# Nanobody mutations at the SsgA interface

Target, sporulation protein SsgA: MERPVSVVEHELELNLVLSPEHSVPVPARLSYGSHDPYAVYVTFHLDTGNPVTWVFARELLVEGTFRPCGQGDVRIWPTRSGRRSVLCLALSSPAGDALLEAPLPAVAAWLERAHRLVPPGSEMSTLDMDGSLAELLA

Starting nanobody, numbered sequentially along its chain: EVQLVESGGGLVQPGRSLTLSCAASGFTISTMYLGWYRQAPGKQRELVAAILGGITYYADSVKGRFTISRDNAKNSIYLQMNSLRPEDTALYYCAAADIDEGYELYWGQGTQVTVSS

All structures and outcomes here are computed predictions, untested by experiment.

## The helical patch and its neighboring strands

Should A50I/I99F be avoided? The binder's A50, in CDR2, rests on target F66, while I99, in CDR3, lies against target L104 and P105 and makes a backbone hydrogen bond to target S85.

Yes, predicted binding drops sharply, so the starting design remains the parent sequence. The mutant cannot be placed reliably on the target. Crowding is plausible, but neither mutation can be singled out.

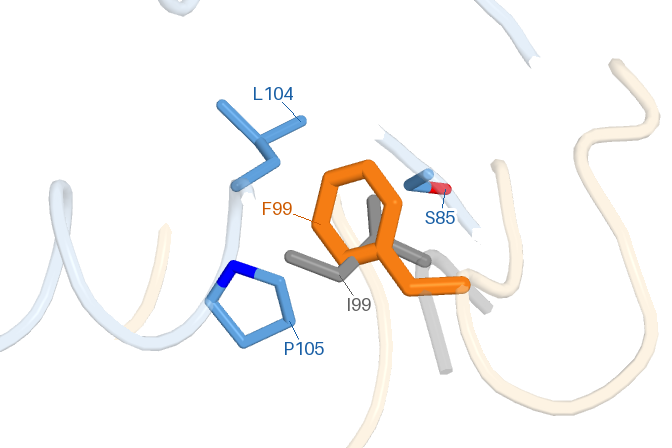
I99F is overlaid on the earlier pose near target S85, L104 and P105, with the old side chain gray, the new one orange and target residues blue. These views use one predicted model apiece and draw its polar contacts as dashes; the text counts only contacts that most of the models share.

Does the nanobody bind better with Y33L/I55L? Its Y33, in CDR1, contacts target F66, and its I55, in CDR2, meets target F66, A108, L111, E112 and H115.

Yes, it is predicted to bind better, and this mutant becomes the parent sequence. Both leucines keep their predecessors' partners, so the contacts do not explain the gain. One or both may fit this largely nonpolar patch more comfortably.

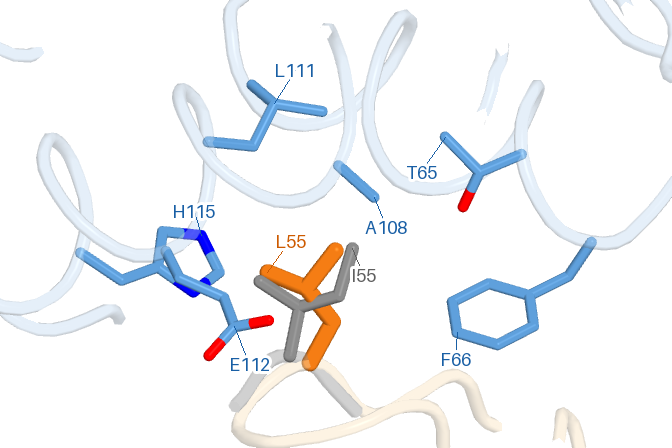
I55L is shown with target T65, F66, A108, L111, E112 and H115.

What outcome is expected from A50S, which adds a hydroxyl to the binder's methyl group facing target F66?

Binding is likely much impaired, and A50 stays. The serine still touches F66, and binder Y57 gains a hydrogen bond to target R67, but binder G102 loses its backbone bond to target R83. A polar group may be costly to bury against the ring.

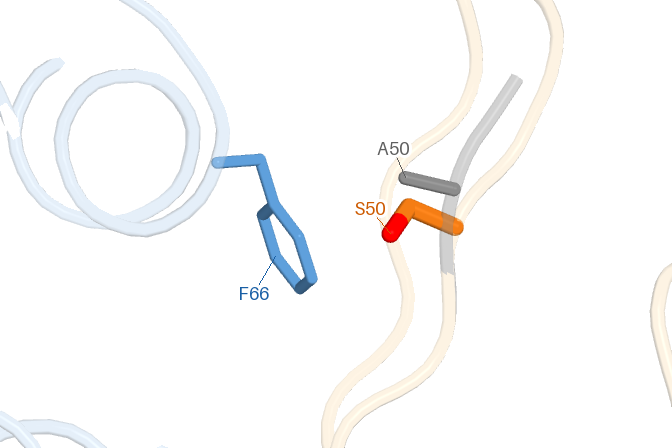
A50S is shown beside target F66.

## CDR3 and the target's arginines

What is the effect of A97E/E101D/G102T? In CDR3, A97 has no steady partner, E101 grazes target R83, and G102 pairs its backbone with that of R83.

Positive, by prediction, and all three mutations enter the parent sequence. E97 forms a salt bridge with target R80, and binder D98 gains a backbone hydrogen bond to that arginine. D101 only brushes target R83 and R84, and T102 only R83. The new charge pair is a likely contributor, though this mutant does not isolate it.

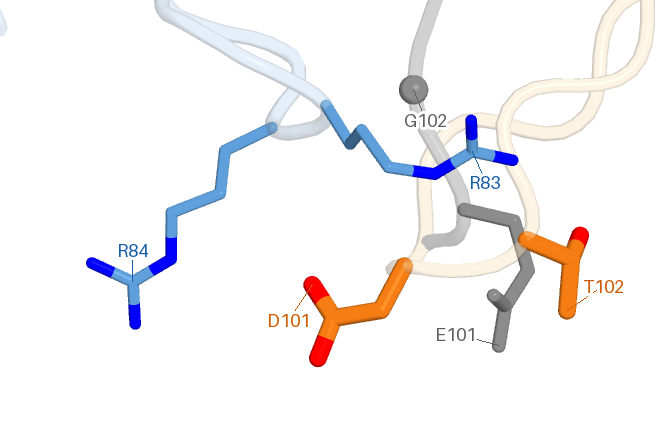
G102T and E101D appear near target R83 and R84, with the old binder overlaid on the new pose.

Is it true or false that G53E/Y103Q would favor binding? The binder's G53, in CDR2, just reaches target E112, and its Y103, in CDR3, leans on target R80.

False; it is predicted to disfavor binding and is dropped. E53 brings a negative charge near E112, while Q103 contacts and hydrogen-bonds to target R83. Binder I99 and T102 gain backbone bonds to target S85 and R83, respectively, but binder D98 loses its bond to R80. Charge repulsion may outweigh the gains, although either mutation could be responsible.

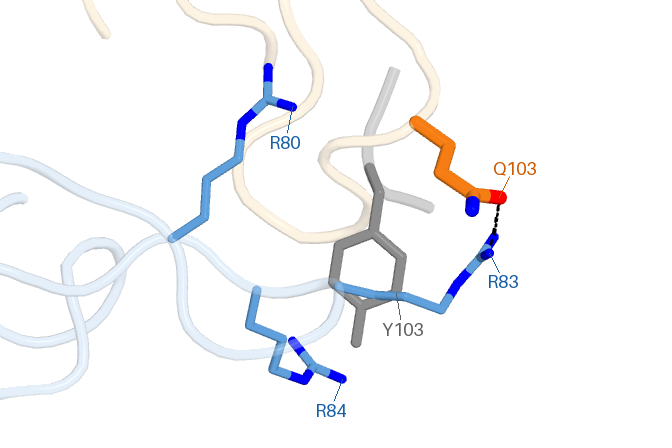
Y103Q is shown with target R80, R83 and R84.

So if Y103F removes the hydroxyl from the binder ring lying against target R80, does binding go down?

No, predicted binding holds about steady, and the parent sequence keeps Y103. The phenylalanine only skims R80, suggesting that neither the hydroxyl nor close contact there matters much.

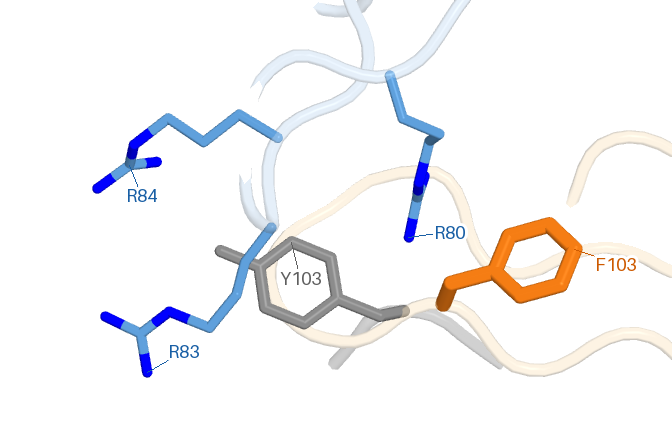
Y103F is shown with target R80, R83 and R84.

Should E97N be avoided? It puts a shorter, neutral amide where the binder's glutamate pairs with target R80.

Yes, predicted binding falls steeply, so E97 stays. N97 finds no lasting partner, and binder D98 loses its backbone bond to R80. This single mutation suggests that the salt bridge matters and may also position the adjacent backbone.

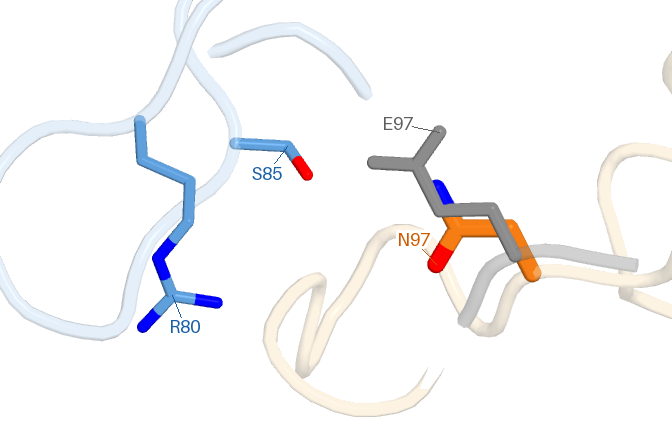
E97N is shown with target R80 and S85.

## Around target F66 and the flank of CDR3

Does the nanobody bind better with A50T, which replaces its alanine against target F66 with a branched, polar residue?

No, it is predicted to bind far worse, and A50 is retained. T50 still contacts F66, and binder Y57 gains a hydrogen bond to target R67. As with serine, the site seems to tolerate added bulk or polarity poorly.

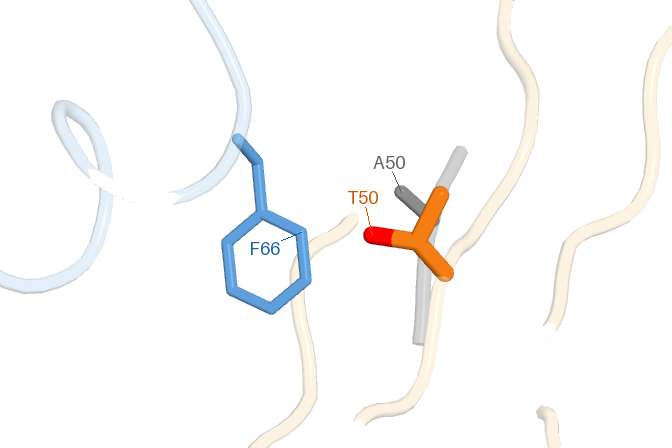
A50T is shown beside target F66.

What outcome is expected from E104R? This reverses the charge of a CDR3 residue with no stable target contact.

Binding is likely improved, and the mutant becomes the parent sequence. R104 has no stable contact either, but its neighbors change partners. Binder D101 gains a salt bridge with target R83, and binder T102 settles against target R80 and hydrogen-bonds to the backbone of target G82. Binder D98 and Y103 lose their interactions with R80. The benefit is probably indirect, through a reshaped loop.

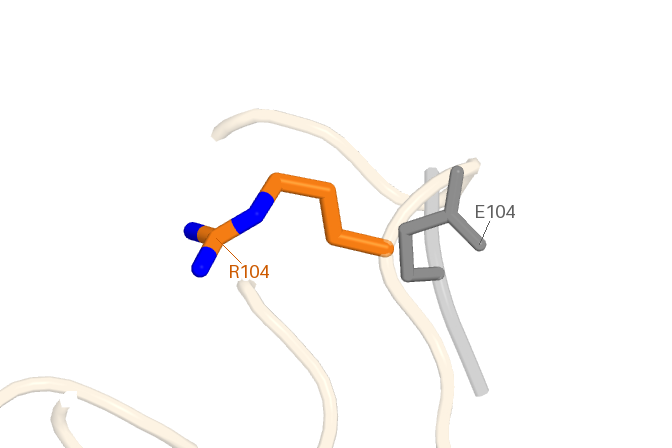
E104R is shown with no target residue close enough to draw.

What is the effect of A50F/L52F? Both of these CDR2 residues currently sit against target F66.

Negative, and strongly so in the prediction, leaving the parent sequence unchanged. No dependable pose emerges. The added rings may overfill the space, which fits the other results at position 50, but the share due to L52F is unknown.

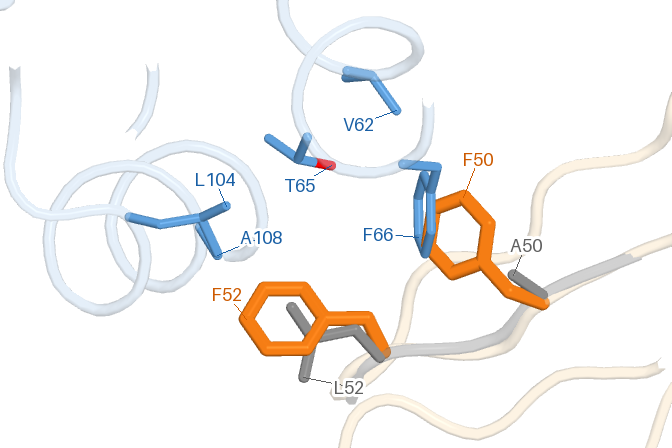
L52F and A50F are overlaid on the earlier pose near target V62, T65, F66, L104 and A108.

## CDR2 near target E112

Is it true or false that G53N would favor binding? The binder's glycine makes only glancing contact with target E112.

False; modelled binding weakens, and G53 stays. N53 lies against E112 and hydrogen-bonds to it, so the contacts do not explain the loss. Since both mutants carrying a side chain here fare worse, the loop may need a backbone shape that glycine adopts most easily.

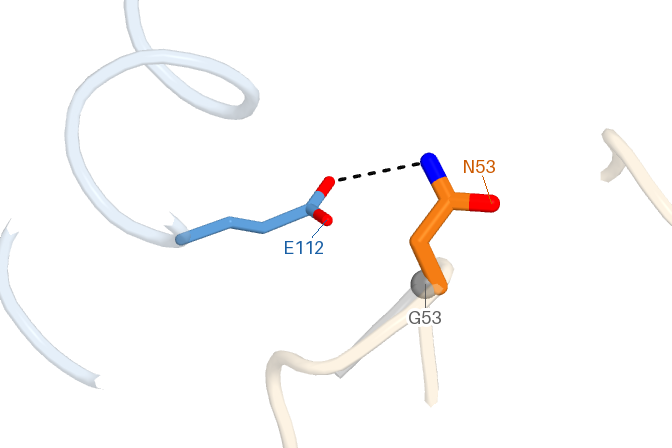
G53N is shown beside target E112.

So with L52K/L105W, does binding go down? The binder's L52 rests on target F66, and its L105, in CDR3, lightly touches target R80.

Yes, it is predicted to drop, and neither mutation is kept. K52 still contacts F66 and adds a salt bridge with target E112, while binder D100 gains contact with target P105. The binder's W105 has no steady partner. The cost of stripping water from lysine may exceed the bridge's value, or tryptophan may disturb CDR3.

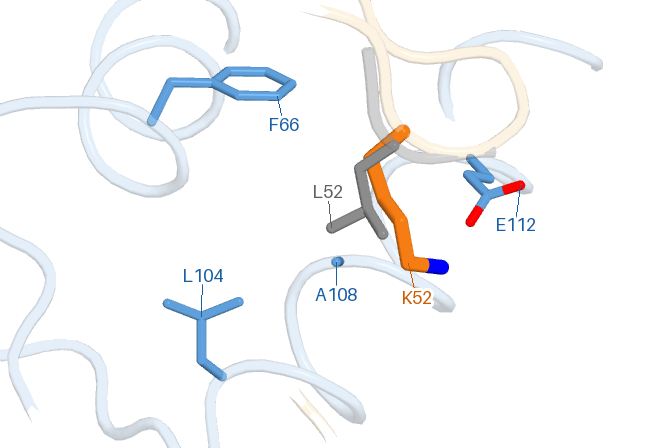
L52K is shown with target F66, L104, A108 and E112.

## Target R80 to S85, and R67

Should E97W be avoided? A large aromatic side chain replaces the binder's salt-bridge partner for target R80.

Yes, computed binding drops, and E97 remains. W97 loses the bridge and merely grazes target S85. Together with E97N, this suggests that the position needs negative charge, which bulk does not replace.

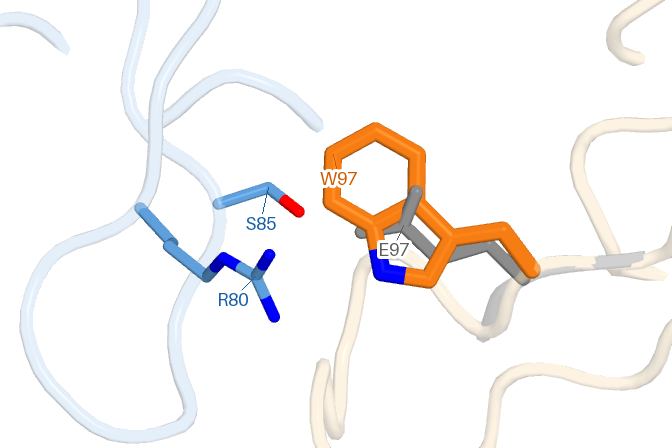
E97W is shown with target R80 and S85.

Does the nanobody bind better with I51V/D101G/Y103L? Its I51, in CDR2, brushes target F66, its D101 forms a salt bridge with target R83, and its Y103 now lies against R83 too.

No, predicted binding is worse, and the parent sequence stands. V51 still brushes F66, G101 loses the bridge, and L103 shifts to target R80. Binder I99 loses its packing with target L104, and binder T102 loses its hold on target R80 and G82. A looser CDR3 may be the cause, but no mutation is isolated.

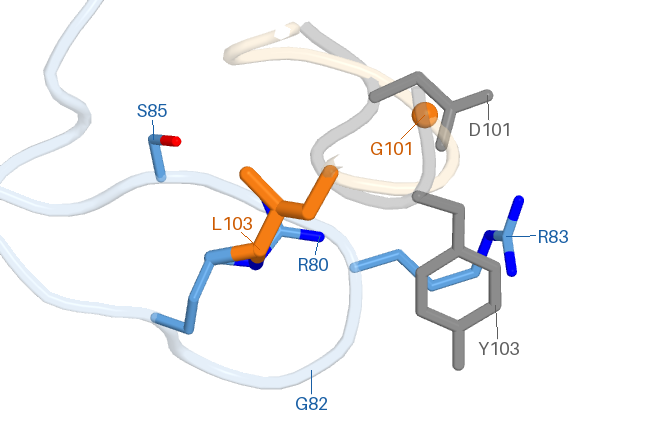
Y103L and D101G are shown with target R80, G82, R83 and S85.

What outcome is expected from Y57N/T102Q/Y103F? The binder's Y57, in CDR2, covers target E63, F66 and R67 and hydrogen-bonds to R67. Its T102 nestles among target R80, R83, R84 and S85, bonding to the target backbone at G82 and R83, and its Y103 contacts R83.

Binding is likely impaired, and the mutant is set aside. N57 keeps the F66 contact and the R67 bond but covers less surface, Q102 only skims R80 and R83, and F103 moves onto R80. Binder D101 loses its salt bridge, and binder I99 its packing with target L104. Because Y103F was neutral in an earlier parent sequence, the other mutations are the likelier causes.

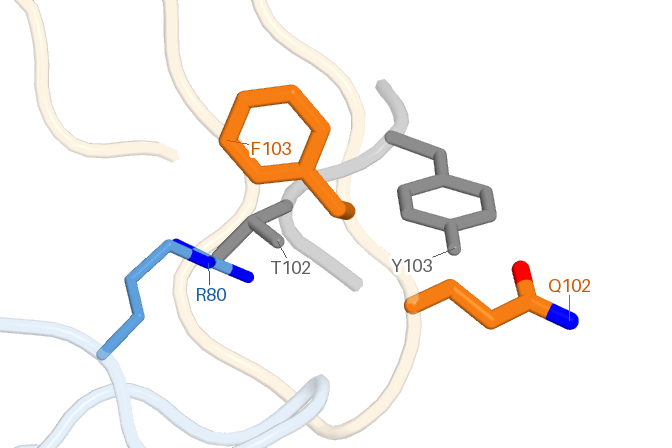
T102Q and Y103F appear near target R80, with the old binder overlaid on the new pose.

## The whole interface

The best design carries Y33L/I55L/A97E/E101D/G102T/E104R and is predicted to bind far better than the start, with a confidently modelled interface.

Its sequence: EVQLVESGGGLVQPGRSLTLSCAASGFTISTMLLGWYRQAPGKQRELVAAILGGLTYYADSVKGRFTISRDNAKNSIYLQMNSLRPEDTALYYCAAEDIDDTYRLYWGQGTQVTVSS

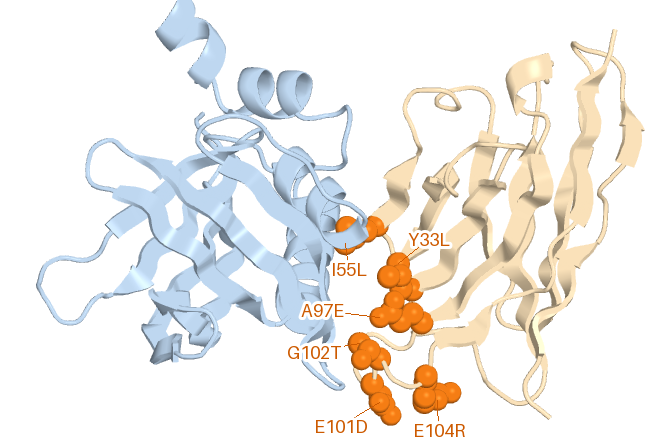
The final complex has the target in pale blue and the binder in pale orange, with side chains that differ from the start as orange spheres.

On the target's helices, the predictions favor nonpolar packing around F66, supplied by binder L33, A50, L52, L55 and Y57. L55 also reaches target V62, A108, L111, E112 and H115, Y57 hydrogen-bonds to target R67, and the backbone of binder G54 bonds to target E112. Small residues are preferred at binder positions 50 and 53: alanine and glycine, respectively.

Along the target's arginine-rich stretch, the predictions favor acidic side chains, most clearly binder E97 against R80 and probably binder D101 against R83. A compact hydrogen-bonding residue appears to suit binder position 102, with R104 helping indirectly. The binder's nonpolar I99 covers target L104 and P105, while its backbone bonds to target S85.

The predictions argue against adding bulk or a hydroxyl at binder position 50, replacing G53, or removing the charge at 97. They also show that a new hydrogen bond or salt bridge does not by itself make a better design.